Interviewer: The target is the bacterial ribonuclease VapC: MENRVVIDTSVFLAILLQENDAKQYRQALLDIHKALVSSATMVEMYIVVSHRLGAEGIILLNQMLASDLFEVKSVTPEQAEIAQNGYLRYGKGRDPAGLNFGDLFSYALAKQEDLPLLFKGFDFSKTDLQSAL

The starting nanobody, numbered sequentially like the target, is: QVQLQESGGGSVQAGGSLRLSCVASGSVSGIYRFDWYRQAPGKQRELVAGINRRGKTHYGDFVKGRFTISRDNAKNTVYLQMDSLKPEDTAVYYCAALSEDSPPPVNRYWGHGTQVTVSS

The predicted pose of the binder on its target:
Amino acid sequence: MENRVVIDTSVFLAILLQENDAKQYRQALLDIHKALVSSATMVEMYIVVSHRLGAEGIILLNQMLASDLFEVKSVTPEQAEIAQNGYLRYGKGRDPAGLNFGDLFSYALAKQEDLPLLFKGFDFSKTDLQSAL
Amino acid sequence: QVQLQESGGGSVQAGGSLRLSCVASGSVSGIYRFDWYRQAPGKQRELVAGINRRGKTHYGDFVKGRFTISRDNAKNTVYLQMDSLKPEDTAVYYCAALSEDSPPPVNRYWGHGTQVTVSS
Repeated sequence: MENRVVIDTSVFLAILLQENDAKQYRQALLDIHKALVSSATMVEMYIVVSHRLGAEGIILLNQMLASDLFEVKSVTPEQAEIAQNGYLRYGKGRDPAGLNFGDLFSYALAKQEDLPLLFKGFDFSKTDLQSAL
Repeated sequence: QVQLQESGGGSVQAGGSLRLSCVASGSVSGIYRFDWYRQAPGKQRELVAGINRRGKTHYGDFVKGRFTISRDNAKNTVYLQMDSLKPEDTAVYYCAALSEDSPPPVNRYWGHGTQVTVSS
């Protein structure tokens, strides 16, 4: 059981879009006491969910984020410096990890807090972050 | 759904012990995890301990070593053994249960709380 983790957009989308592996991520959340979410990750989620699922999707996203499980964290100048270093090391076109702009905020928060990251896909698995799965 | 009822609260002197119990009823087969939280006057609710279906436990940093969480699956009951109590442990203690059947936030159920008072 993990006390605290950072959660990436990919996990929220897996659950909300009912992707084939949604159950795996719901189960992972059951073993987490606090999931930190970057406010930049929230912006990305609202954009994607609005486009894919419309107003009803936004209602579901807001209900999920209102849970005591989640803690939204502001993006800080320190995180911006961490994100810059993460891009130089793992950024798209520089490394097989291929972190894009949105990924950098989850990366920076996880590095700043020294916490594992819960994510779907392969991008973060090739970085120096510990996986929460 | 799930109803939770705490018991075992009360007043003790510093250094004393209490054992809290929380009984779950209703749709209990889907319960994956039990947690204990506490809230002191003027403070935010904080996690004390958790135990999942497999018996794996977690404790808040401030209570590690003094408190022990356990569960009896046959009775759908979770316990918190609190030893070496300090005045700063004074709070209302809440039982919570997480169901595997739904996503957050609808997967969490709360008890009504039980008062623990530790006098110096």

Designer: All structures and outcomes here are computed, with no experimental confirmation.

Interviewer: The first trial changes binder R to G at position 54, S to T at 99 and R to H at 108. The originals graze target D31, L30 and D68, respectively. Is affinity gained or lost?

Designer: Neither, in the prediction, so the starting design remains the parent sequence. T99 still grazes target L30, while G54 and H108 make no steady contact. These marginal contacts probably contribute little.

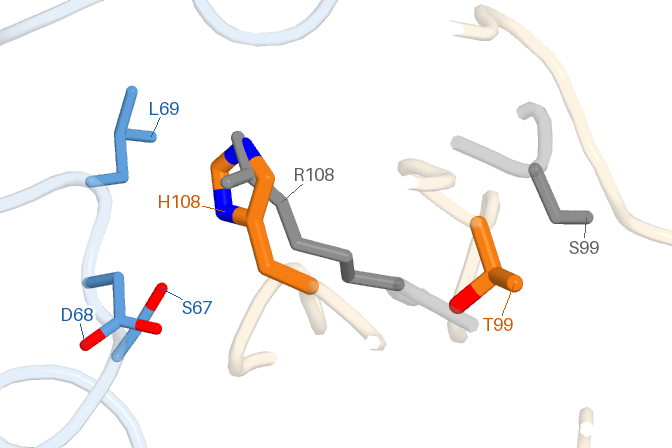
Changes at binder 108 and 99 near target S67, D68 and L69, with old side chains gray, new ones orange and target residues blue. Here and below, any dashes link polar atoms that lie close in one sampled model; some don't hold up in repeat predictions, and the text doesn't count them.

Interviewer: Next come Y to K at 32, K to R at 56 and P to R at 103. Y32 packs against target L30 and D31, hydrogen bonding to D31; K56 meets target M1, and P103 target R26. Is association disrupted?

Designer: Yes, predicted binding weakens, with no reliable pose. Losing the aromatic ring or placing arginine beside target R26 could be responsible.

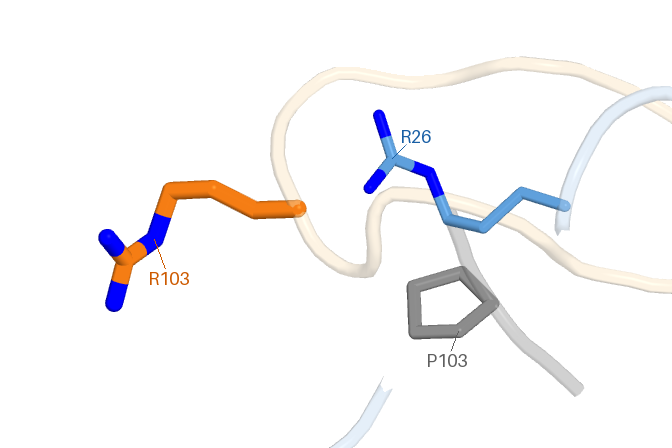
P to R at binder 103, overlaid on the parent pose near target R26.

Interviewer: Is the binder improved by G to S at 50, which skims target M1 and H33, with P to Q at 103, which rests on target R26?

Designer: It appears so in the model, and this becomes the parent sequence. S50 hydrogen bonds to target H33. Q103 has no steady contact, but in the same CDR3 loop, P105 now reaches target I15 and V106 target L29. The new bond or the resettled loop could explain the gain.

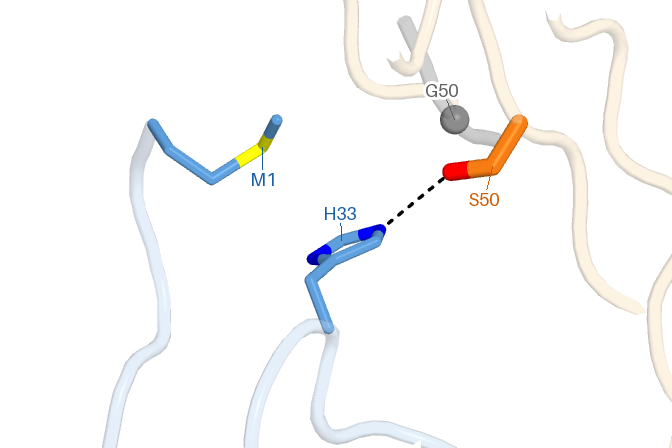
G to S at binder 50, with target M1 and H33.

Interviewer: Would S to K at 50, L to Y at 98 and V to P at 106 hurt? S50 bonds to target H33, L98 packs against target L30, and V106 touches target L29 and L69, with a backbone hydrogen bond to S67.

Designer: Yes, they're predicted to hurt badly, leaving no trustworthy pose. Proline cannot donate a backbone hydrogen bond, and the two larger side chains may crowd the interface.

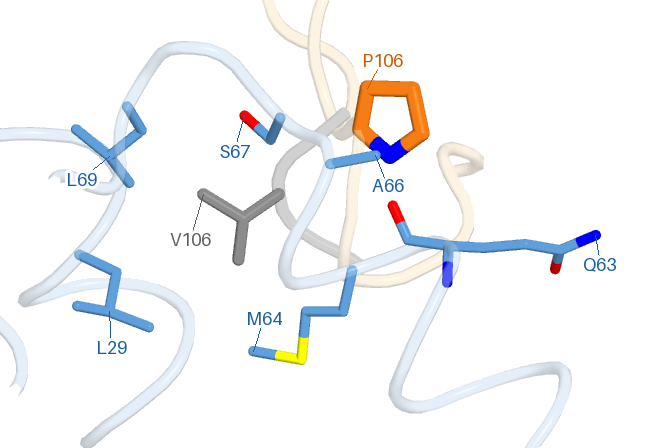
V to P at binder 106, overlaid on the parent pose near target L29, S67 and L69.

Interviewer: Take R to G at 33 and S to M at 99. R33 hydrogen bonds to the backbone of target L30 and I32; S99 brushes L30. Does affinity rise or fall?

Designer: Predicted affinity falls sharply, and the pose is uncertain. Glycine has no side chain to reach those backbone carbonyls, a plausible cause, though methionine may contribute.

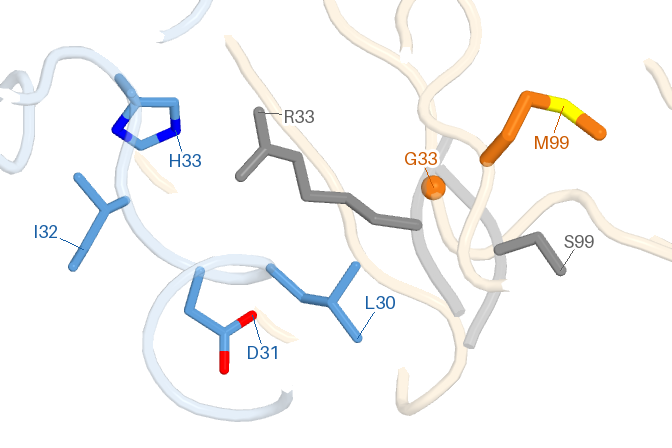
R to G at binder 33 and S to M at 99, with target L30 through H33.

Interviewer: Does P to G at 104, where proline lies against target Q63, disrupt association?

Designer: Yes, modelled association weakens. G104 only grazes target R26. Some contacts form elsewhere, but binder P105 leaves target I15 and V106 leaves target L29. Proline's rigidity may help position this loop.

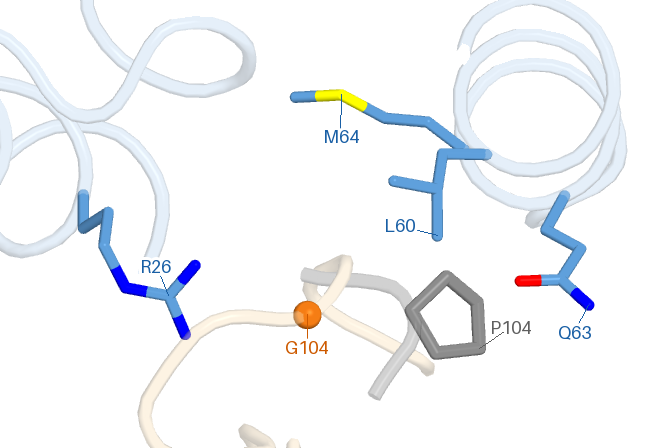
P to G at binder 104, with target R26, Q63 and M64.

Interviewer: E100 has a backbone hydrogen bond to target R26, and R108 now forms a salt bridge with target D68. Do E to W at 100 and R to Y at 108 improve the binder?

Designer: It appears not; predicted binding is far worse, without a dependable pose. Tyrosine cannot keep the salt bridge, and tryptophan may not fit at 100.

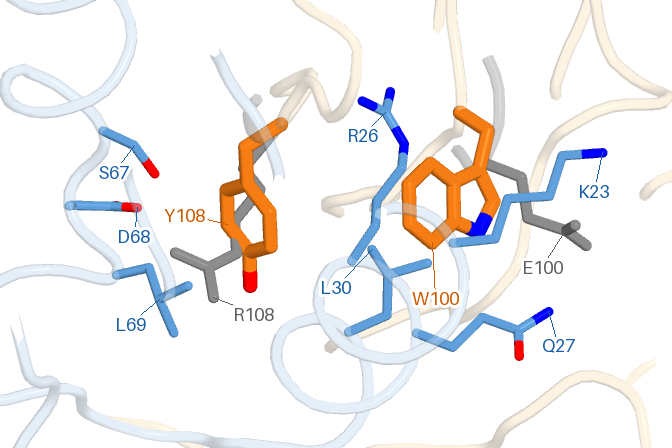
E to W at binder 100 and R to Y at 108, overlaid on the parent pose near target R26 and D68.

Interviewer: Would H to T at 58 and V to L at 106 hurt? H58 rests on target H33, and V106 contacts target L29, S67 and L69.

Designer: No, they're expected to help, and both enter the parent sequence. Those contacts persist, while binder L47 reaches target E2 and Y59 forms a backbone hydrogen bond with target M1. Leucine may fill the hydrophobic patch better, or the smaller threonine may let the target's N-terminus approach.

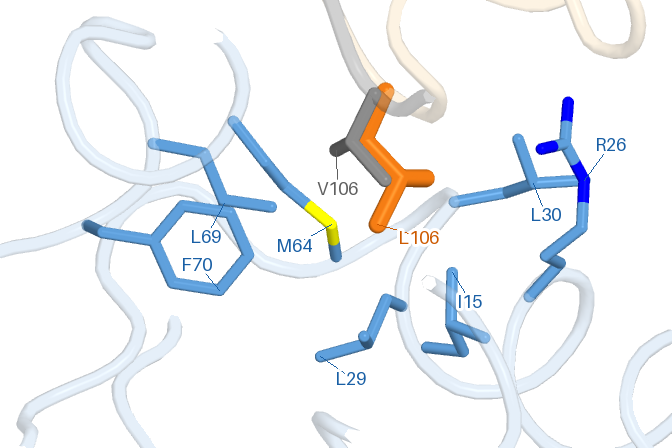
V to L at binder 106, with target L29, L69 and F70.

Interviewer: What happens to affinity with R to Y at 33 and R to S at 108? R33 bonds to the backbone of target L30 and I32; R108 bonds to that of target D68, near the like-charged K34.

Designer: The model predicts a large loss and cannot place the binder reliably. Both arginines probably offer a reach and hydrogen bonding that these replacements lack, but their contributions aren't separated.

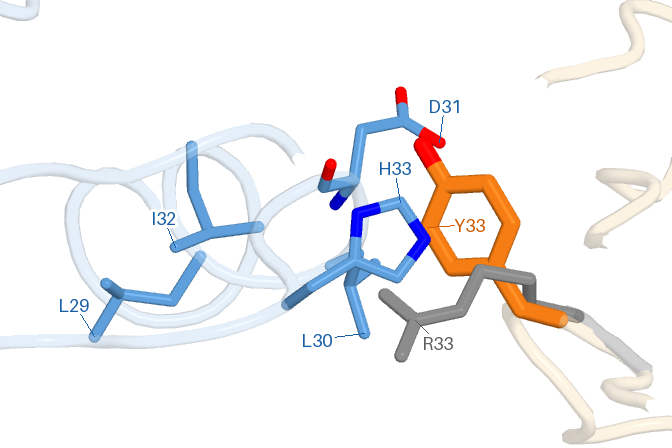
R to Y at binder 33, overlaid on the parent pose near target L30 and I32.

Interviewer: Does D to W at 101 disrupt association? The aspartate hardly meets target R26.

Designer: No, predicted association is promoted, giving a new parent sequence. W101 packs against target I15, R26, L29, L30 and M64 and hydrogen bonds to the R26 backbone. Binder P105 and L106 give up target I15 and L29, but the gain belongs to this single change. The broad ring likely covers a hydrophobic surface that aspartate cannot use.

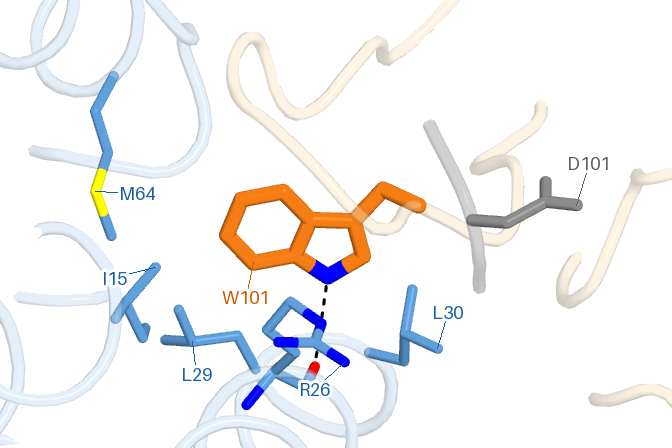
D to W at binder 101, with target I15, R26, L29, L30 and M64.

Interviewer: Is the binder improved by P to K at 105 and L to F at 106? P105 touches target Q63; L106 touches target L69 and bonds to S67.

Designer: It appears not; computed binding worsens greatly. Those contacts remain, and F106 adds target R26, L29 and L30, but binder W101 loses its hydrogen bond and P104 leaves target M64. Phenylalanine may compete for the tryptophan's space, or losing proline may loosen the loop.

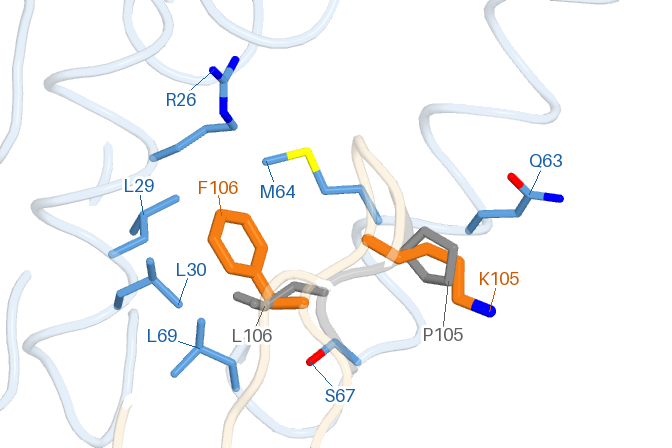
L to F at binder 106 and P to K at 105, with target R26, L29, L30 and Q63.

Interviewer: Would D to E at 35, Y to L at 59 and R to G at 108 hurt? D35 skims target H33, Y59 pairs backbones with target M1, and R108 makes a salt bridge with target D68.

Designer: Yes, severely in the prediction, with no convincing pose. The lost salt bridge is a candidate, although either other change could disturb the nanobody's shape.

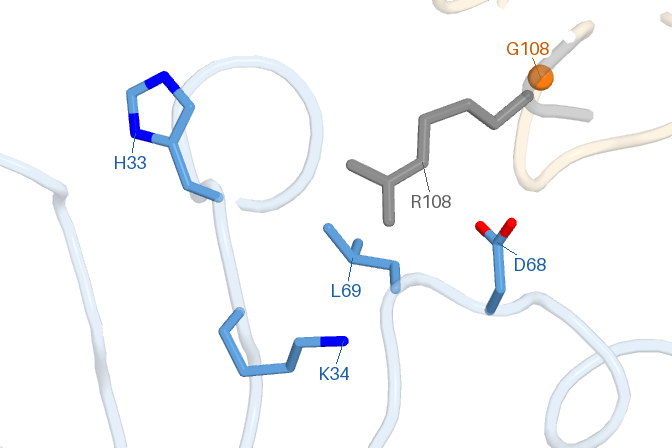
R to G at binder 108, overlaid on the parent pose near target K34 and D68.

Interviewer: P104 now packs against target Q63 and M64. Does P to G at 104 gain or lose affinity in this parent sequence?

Designer: It loses predicted affinity. Glycine makes no steady contact, so the lost packing, perhaps with added flexibility, seems to go uncompensated.

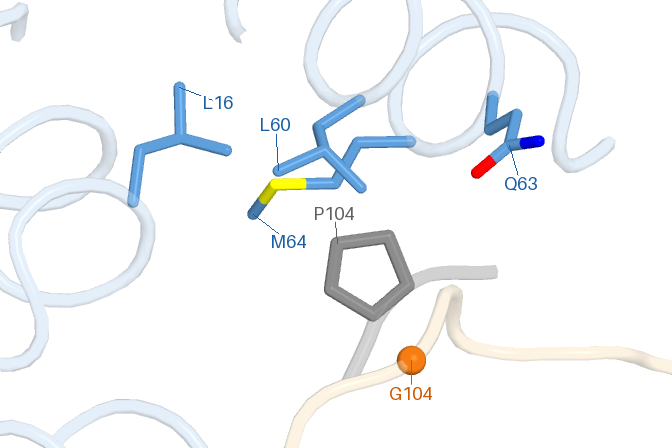
P to G at binder 104, with target Q63 and M64.

Interviewer: Now P to G at 104 comes with S to L at 99 and N to L at 107. P104 contacts target Q63 and M64, S99 brushes target L30, and N107 has no steady partner. Is association disrupted?

Designer: No, modelled association improves, and all three join the parent sequence. L99 still only brushes target L30, and G104 and L107 hold no steady contact. However, binder P105 gains target M64, and L106 gains target L29 and F70. Since glycine alone is unfavorable, one or both leucines probably help reshape the loop; their own contacts don't explain the gain.

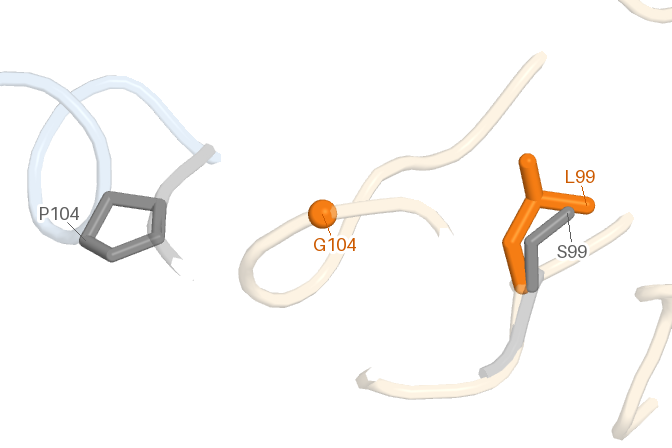
P to G at binder 104 and S to L at 99, with the parent overlaid on the new pose.

Interviewer: Does L to E at 106 improve the binder? L106 packs against target L29, L69 and F70, with a backbone hydrogen bond to S67.

Designer: It appears not; predicted binding drops steeply. E106 makes no steady contact, binder W101 loses its hydrogen bond and target L30, and P105 leaves target M64. A charge probably cannot settle in this hydrophobic patch, which unseats its neighbors too.

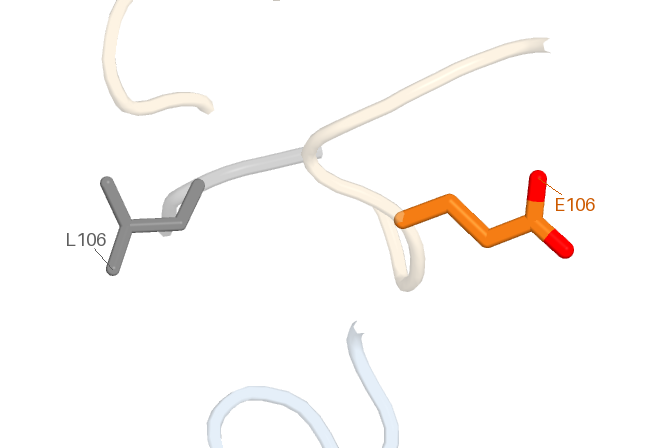
L to E at binder 106, with the parent overlaid on the new pose.

Interviewer: Which design is best overall?

Designer: The one carrying S50, T58, L99, W101, Q103, G104, L106 and L107. It is predicted to bind far better than the start, with a confidently modelled interface: QVQLQESGGGSVQAGGSLRLSCVASGSVSGIYRFDWYRQAPGKQRELVASINRRGKTTYGDFVKGRFTISRDNAKNTVYLQMDSLKPEDTAVYYCAALLEWSQGPLLRYWGHGTQVTVSS

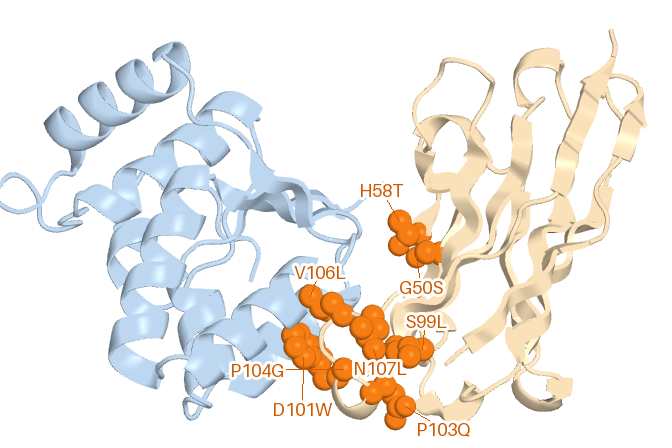
The final complex, with the target pale blue, the binder pale orange and changed side chains as orange spheres.

Interviewer: What does this target want from a binder?

Designer: The predictions favor hydrophobic coverage of target I15, L29, L30, M64, L69 and F70, with tryptophan at binder 101 and leucine at 106, flanked by L98 and P105. Around that, they favor hydrogen bonding: binder Y32 to target Q27 and D31, R33 to the backbone of target L30 and I32, and a small polar S50 to target H33. Binder T58 and Y59 meet target M1, and R108 pairs with target D68. Support for these surrounding positions comes from contacts and combined changes, so it is less certain.

The predictions argue against a negative charge at binder 106 and against glycine at 104 on its own. More tentatively, they discourage proline or phenylalanine at 106, replacing R33, and removing R108 once it engages target D68.